Scientist: The target is S-adenosylmethionine:tRNA ribosyltransferase-isomerase from Thermodesulfobacteriota.

Target sequence: MVLIPKEFDIETYNYKLPEDLIAYYPPKERTESKLLVIDRKKEEFYFHEKFSEIENYLKEGDLLILNNTKVFPARIKGKKATGGEVELLLFQKPEGFIFTTSALIKGKRIKKGQEFKVNDAIKIKVLEKYEGGKFLVELKSKEYKLEELIYKYGKAPLPPYIKREPEDIDLERYQTVYAEKEGSIAAPTAGFHFDEILLTKLKEKGVIIKYITLHIGYGTFAPIKVKDIRKHKIEPEYVEVDEEVISEIKLAQAEKRRIIAVGTTVVRTLEFIARKGFIPYKGFCDLYIYPGFNFQVVSAMITNFHLPKSSLLLLVCAFAGRSLIFKAYEEAIKRKYRFYSYGDATFII

Starting binder: MKKISLKKFLIYLFTRIIFSKPYEGKYPKLLEIINEFLNKPEIEYDGVTKEKFEKLIEKIKGYLSKEGIKELKDEFDYFLAKEN

The two are predicted to dock like this:
Amino acid sequence: MVLIPKEFDIETYNYKLPEDLIAYYPPKERTESKLLVIDRKKEEFYFHEKFSEIENYLKEGDLLILNNTKVFPARIKGKKATGGEVELLLFQKPEGFIFTTSALIKGKRIKKGQEFKVNDAIKIKVLEKYEGGKFLVELKSKEYKLEELIYKYGKAPLPPYIKREPEDIDLERYQTVYAEKEGSIAAPTAGFHFDEILLTKLKEKGVIIKYITLHIGYGTFAPIKVKDIRKHKIEPEYVEVDEEVISEIKLAQAEKRRIIAVGTTVVRTLEFIARKGFIPYKGFCDLYIYPGFNFQVVSAMITNFHLPKSSLLLLVCAFAGRSLIFKAYEEAIKRKYRFYSYGDATFII
Amino acid sequence: MKKISLKKFLIYLFTRIIFSKPYEGKYPKLLEIINEFLNKPEIEYDGVTKEKFEKLIEKIKGYLSKEGIKELKDEFDYFLAKEN
């Protein structure tokens, strides 16, 4: 077959975004992002100036599931013996006094055996070179544990479309208020819209709040490079779902209560667990959600606006239909909604 | 007296397999075996043991070359040594 059906052609999921709608900084307050509610059954849009208005769309008995992964400051600058600067994105949080991890390295002529230093505190040695700017590196420290040094010298691993240097505010704001389980190099950005006050109000209203853990890896930033989306492969990400969460999902289904996922990582986790038989689970999830997918768990989702031709946009289109999502995105652009990680929110019901 | 959790090591190992080397056609079955092993009840309570690692190797060796298996065993020994 030479032709790709339209629904599986990556270009079907392309759109143009004015650059001034990319959010380079978070809003002053977490709940002051804008909210676009997308009603799938009515095919209607409701526009709100404040995310805090999500409160009016949630009701007693709703099960709200969030991702409690915690981003570590994975971006670190080093210097070559010759004085040149390199930047590393560490794929795993270093621990102890010696640690080996894969990393992206941005810099000229990086080769096996080369060494870098971070403020005379960390020595980094390139053990192997892989494709795509990826390397295997060994970190060594003599005096302090690497986990302490990474927090001292590392920076928030901002996505590449945020075209500025990480700032101290990003250590706070490129993180949810409920981050607990350390292991991600990208944040579950739909969770950025929640603060403790809003979460407390929802609990008092009878919304049941539960957490899964999915550690977000480098694959989140990798563009889809195939024309037929069915040939794309999602890199595995580690997930944990405890017995308490499984029990609550089963109860919500039995009582026909809504299950609302905060972020695409939660959607993927919940739909993956359904396919494992709704059991407590620890493992690697490579579930790839694209149009044609049959959702078994998720009733509604809260998520940001996603990049064109991304797996995140494909998932959202699988949930709500491409036509409706693109109409919603067009309306959001007209109304100056902000896009991507620090951008505004959608609620798809 | 081993300090490394098997869970931590397996996450470390699998991340290196997935990100470091291409897999030919065997990826879904290998992933299935690793996920099955990670869900064994003892994974949280037992430290990293050579015996449990060897049992995993026996289950996955058909999906890797002899050179790949040697690399995995060397990686385990390295990880064990640096944590002790």

Colleague: All structures and binding outcomes here are computed, not measured.

Scientist: The first step is R16V/N39E. Binder R16 touches target L136, while N39 lies against target Y281 and K282, hydrogen-bonding to the latter's backbone. Is the variant predicted to bind less well than the starting design, our reference?

Colleague: Yes, much weaker binding is predicted, and no reliable pose emerges. Glutamate lacks asparagine's hydrogen-bond donor, which may matter, but either substitution could be responsible.

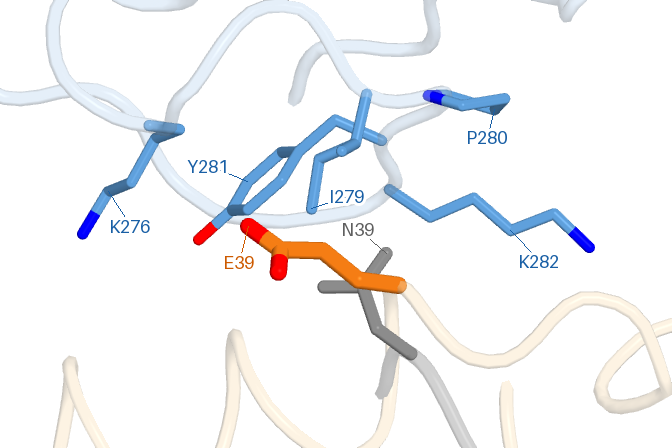
N39E laid onto the earlier pose near target Y281 and K282, with the old side chain gray, the new one orange and target residues blue. Only one of the repeated predictions is pictured each time, with dashes for its possible hydrogen bonds; a bond that most other predictions lack is treated as absent in the text.

Scientist: In the binder's first helix, Y12 touches target Q92 and T100 and hydrogen-bonds to T100's backbone. Can Y12F out-bind the reference?

Colleague: It is predicted to, and becomes the reference. F12 makes no lasting target contact, but binder L10 now reaches target Y238 and F284, and binder I11 moves from target Y238 to Q92. Removing the hydroxyl may let the helix settle differently.

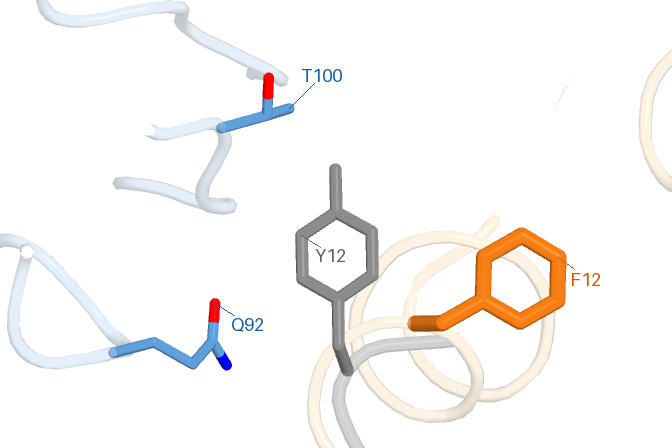
Y12F with target Q92 and T100.

Scientist: Neither loop residue Y27 nor third-helix I43 steadily touches the target now. How would you describe the impact of Y27L/I43V on predicted binding?

Colleague: Strongly negative, most likely. L27 reaches target P236 and V43 stays off the interface, but the pose shifts. Binder L10 loses target F284, and binder E67 approaches the like-charged target E131. Those changes might outweigh the new contacts.

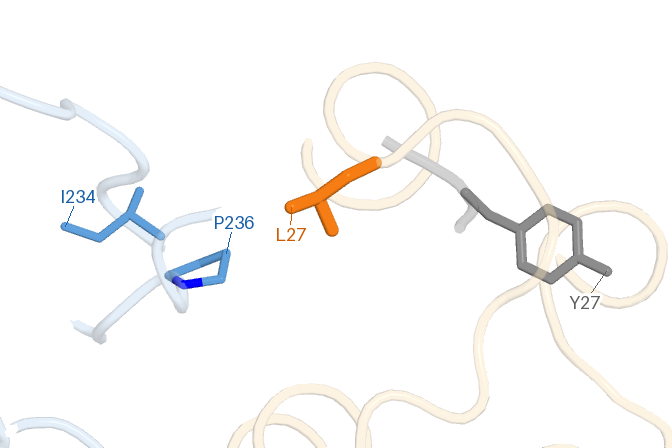
Y27L with target I234 and P236.

Scientist: F14, in the first helix, rests on target F284. Is F14Q expected to bind less well?

Colleague: Yes, far less well, with no dependable pose predicted. In this design, the contact between aromatic rings may be needed to seat the helix.

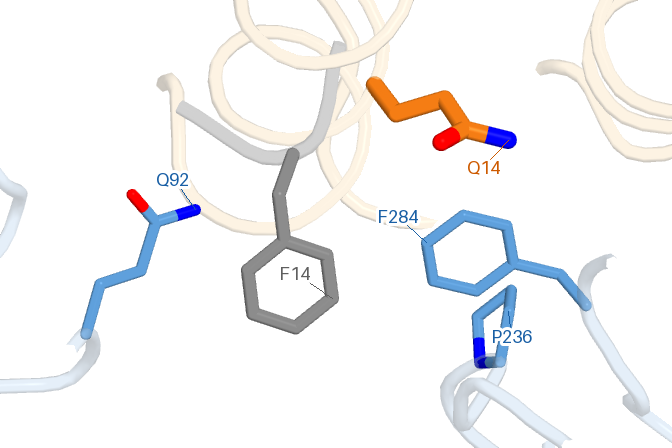
F14Q with target Q92, P236 and F284.

Scientist: Binder L10 touches target Y238 and F284, while E75, in the fifth helix, has no steady partner. Can L10V/E75F out-bind the reference?

Colleague: Yes, by prediction, and both substitutions carry forward. V10 keeps both aromatic partners, and F75 meets target L136. That added hydrophobic contact could help, though neither substitution is tried alone.

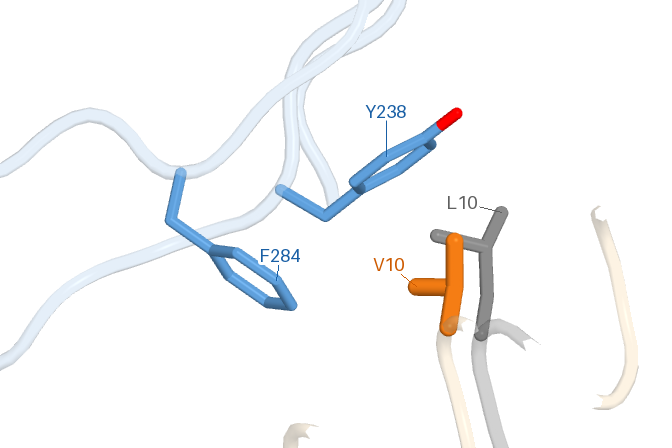
L10V with target Y238 and F284.

Scientist: Binder I18 sits against target P236 and F284. What is the impact of I18K?

Colleague: Very negative, most likely. K18 holds neither partner, and binder L13 also loses target F284, despite new contacts elsewhere. A charged side chain probably suits this nonpolar patch poorly.

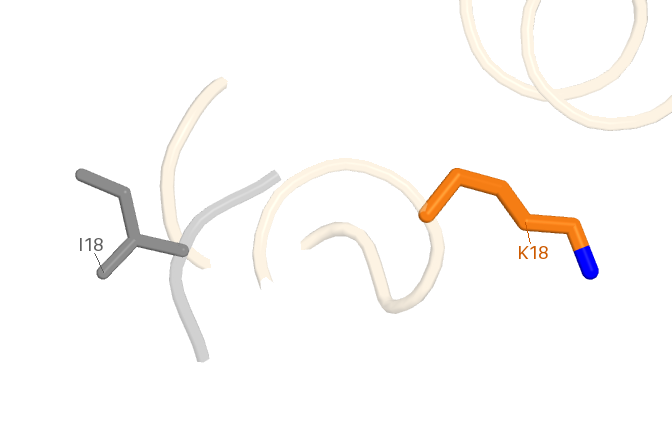
I18K, with the old binder laid onto the new pose and no target residue close enough to draw.

Scientist: Binder F14 now touches target F91 and F284, and second-helix L31 touches target P236, F284 and D286. Is weaker binding predicted for F14W/L31A?

Colleague: Yes, far weaker binding is predicted, with no convincing pose. Tryptophan might crowd the interface, or alanine might leave a gap; the pair cannot tell us which.

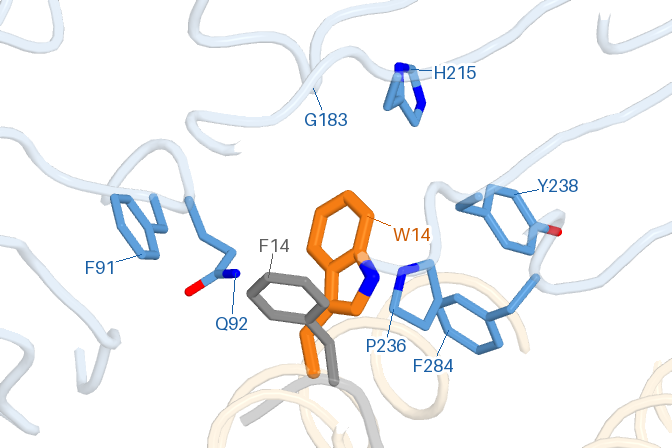
F14W with target residues including F91, P236 and F284.

Scientist: Binder I11 leans on target Q92. Can I11L out-bind the reference?

Colleague: No, it is predicted to bind less well. L11 still touches Q92, and binder P22 gains target E131, so the contacts don't explain the decline.

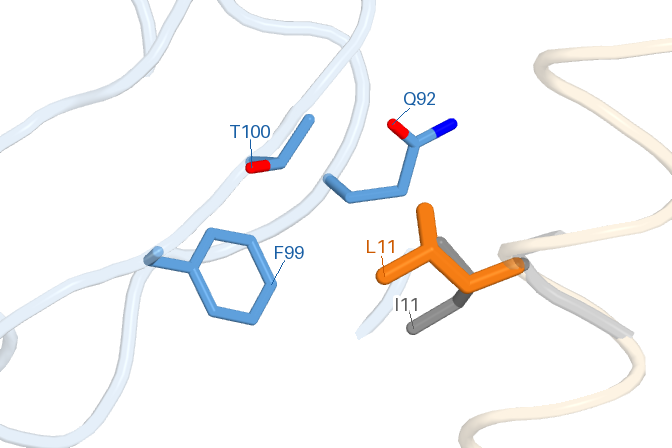
I11L with target Q92, F99 and T100.

Scientist: L6, early in the first helix, lies against target K282. How would you describe the impact of L6Q?

Colleague: Negative, most likely. Q6 hydrogen-bonds to K282 instead. An exposed hydrogen bond competes with water, and may be worth less than leucine's contact with the lysine's hydrocarbon stem.

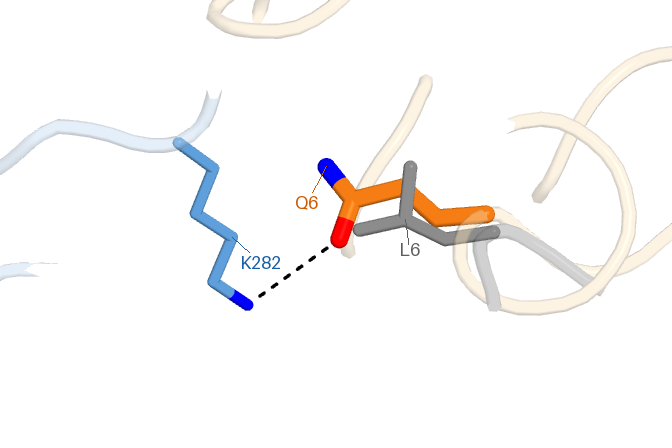
L6Q with target K282.

Scientist: Back to binder F14, against target F91 and F284. Is F14L expected to bind less well?

Colleague: No, comparable binding is expected, and the reference stays. L14 keeps F284 but not F91. Binder T15 gains target T101 and a backbone hydrogen bond to target Y130, while binder R16 and F19 lose Y130. The ring appears dispensable in this design.

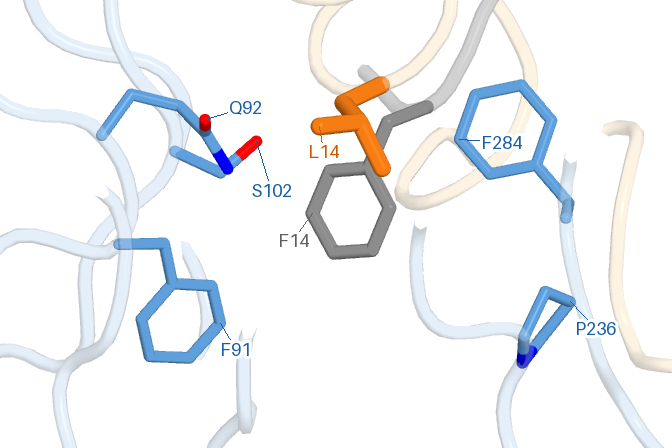
F14L with target residues including F91, Q92 and F284.

Scientist: Binder L31 contacts target P236, F284 and D286, and N39 contacts target Y281 and K282, including that backbone hydrogen bond. Can L31N/N39E out-bind the reference?

Colleague: No, it is predicted to fall far short, without a reliable pose. Asparagine could spoil a hydrophobic contact, and glutamate could break the hydrogen bond. Both N39E variants fare badly, but each carries another substitution.

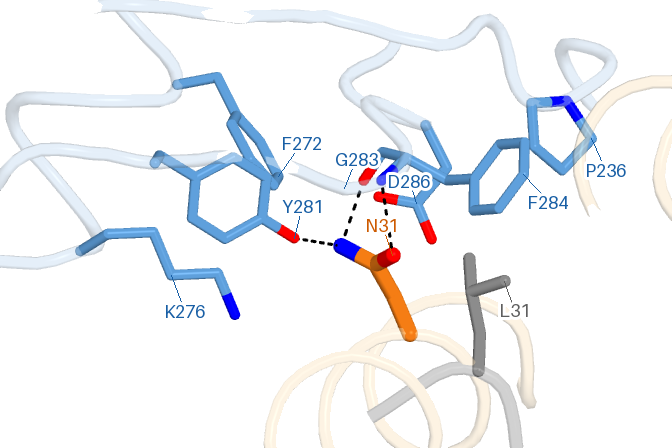
L31N with target residues including P236, F284 and D286.

Scientist: Next is L31M/N35M. Binder L31 has those same partners, while N35 touches target Y281 and G283 and hydrogen-bonds to target F284's backbone. What is the impact?

Colleague: Severely negative, most likely, with no trustworthy pose. Methionine cannot reproduce the amide's hydrogen bonding and may fit less snugly than leucine. Again, the effects are inseparable.

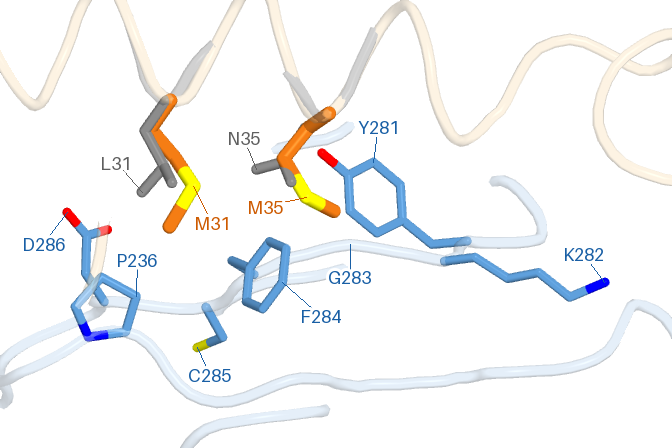
L31M/N35M laid onto the earlier pose near target P236, Y281, G283, F284 and D286.

Scientist: L38, also in the second helix, rests on target F284. Is L38Q predicted to bind less well than the reference?

Colleague: Yes, much weaker binding is predicted, and no clear pose forms. This single substitution suggests that F284 needs a hydrophobic neighbor here.

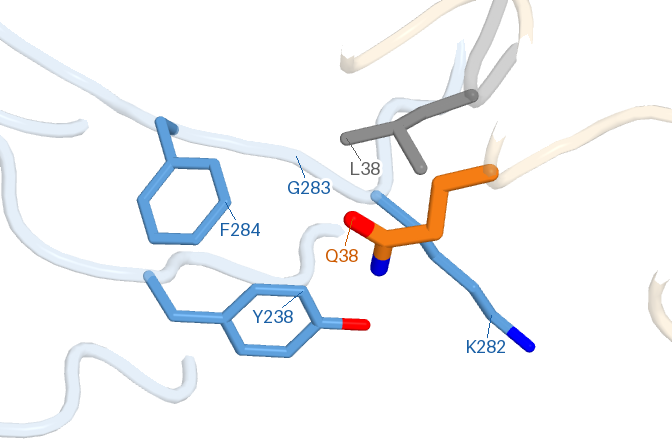
L38Q with target Y238, K282, G283 and F284.

Scientist: Now F14Q again, with L10V/E75F in place and binder F14 touching target F91 and F284. Can it out-bind the reference?

Colleague: Yes, this time it is predicted to, and becomes the reference. Q14 contacts target Q92 and F284. Binder K7 gains a salt bridge with target E95, I11 reaches target F99, and T15 reaches target T101, although binder R16 and F19 lose target Y130. Since this substitution fares so badly without L10V/E75F, that pair may steady the binder enough for glutamine to sit usefully between polar and aromatic neighbors.

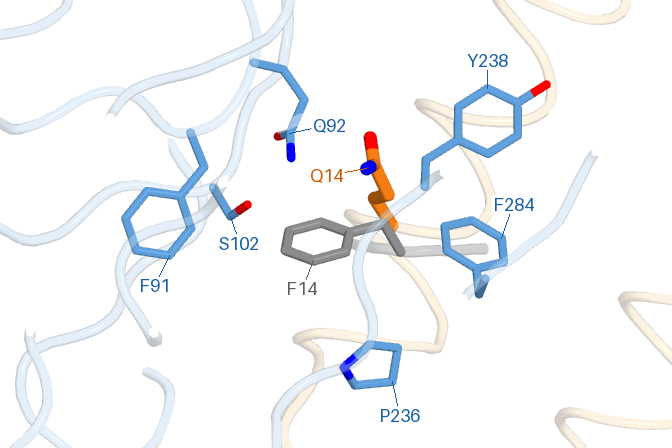
F14Q with target residues including F91, Q92 and F284.

Scientist: F79, in the fifth helix, has no steady target contact. How would you describe the impact of F79Y?

Colleague: Negligible, most likely, so it is not kept. Y79 only grazes target T100, and binder K82 gains a hydrogen bond to target I98's backbone. The position is probably too peripheral for a hydroxyl to matter.

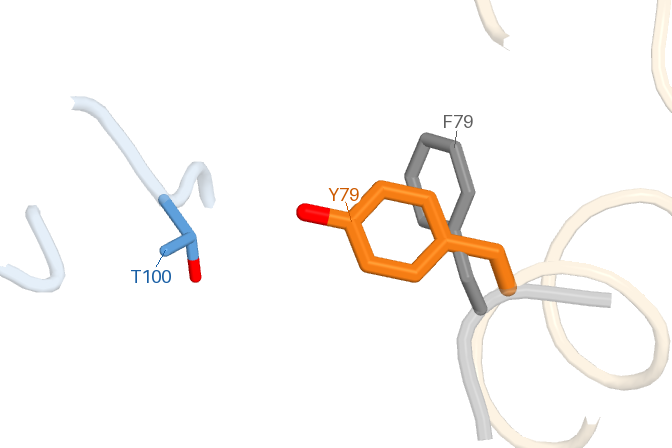
F79Y with target T100.

Scientist: Binder L13, in the first helix, touches target F284. Is L13G expected to bind less well?

Colleague: Yes, far less well, with no credible pose predicted. Glycine removes the hydrophobic side chain and tends to loosen helices, and both effects could contribute.

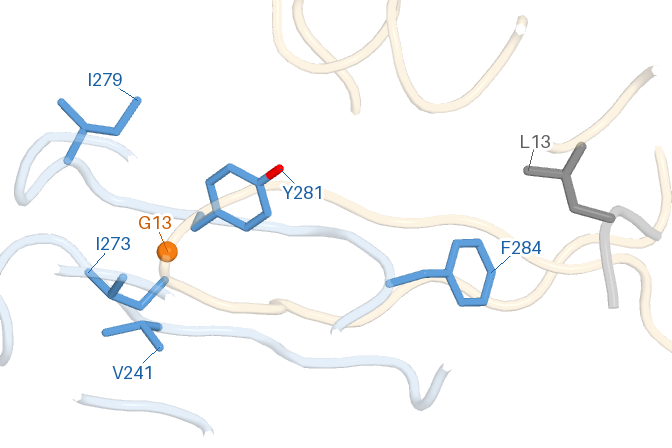
L13G laid onto the earlier pose near target residues including Y281 and F284.

Scientist: Which design is best overall?

Colleague: The one carrying L10V/Y12F/F14Q/E75F. It is predicted to bind far better than the starting design, and its modelled interface is well supported.

Final binder: MKKISLKKFVIFLQTRIIFSKPYEGKYPKLLEIINEFLNKPEIEYDGVTKEKFEKLIEKIKGYLSKEGIKELKDFFDYFLAKEN

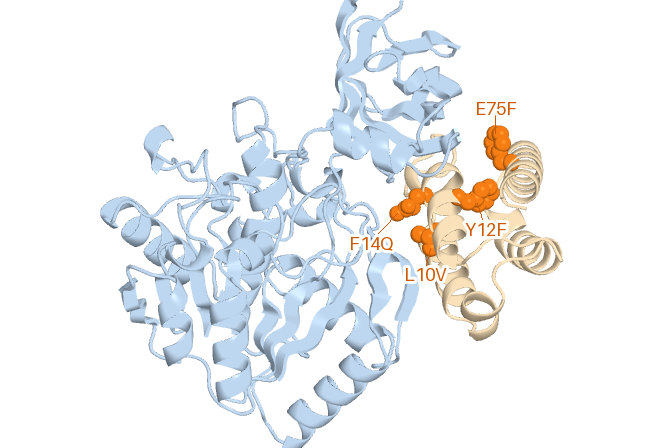
The final complex, with the target pale blue, the binder pale orange and side chains that differ from the start as orange spheres.

Scientist: So what does this target want from a binder?

Colleague: The predictions favor a hydrophobic cradle around target F284, built from binder V10, L13, I18, L31, I34 and L38, with I18 and L31 also covering target P236. The clearest evidence comes from positions 13, 18 and 38, where glycine, lysine and glutamine, respectively, are very costly.

Beside that cradle, the favored designs keep binder N35 and N39 hydrogen-bonded to the backbone of target F284 and K282, though neither asparagine is changed alone. Salt bridges join binder K7 to target E95 and binder E44 to target K282.

Along the first helix, the predictions prefer leucine at 6, isoleucine at 11 and phenylalanine at 12. Glutamine at 14 is favored only with L10V/E75F present, even though F75's own target contact does not persist in the final model. Avoid stripping the cradle or adding charge to it, and don't assume that an extra hydrogen bond improves predicted binding.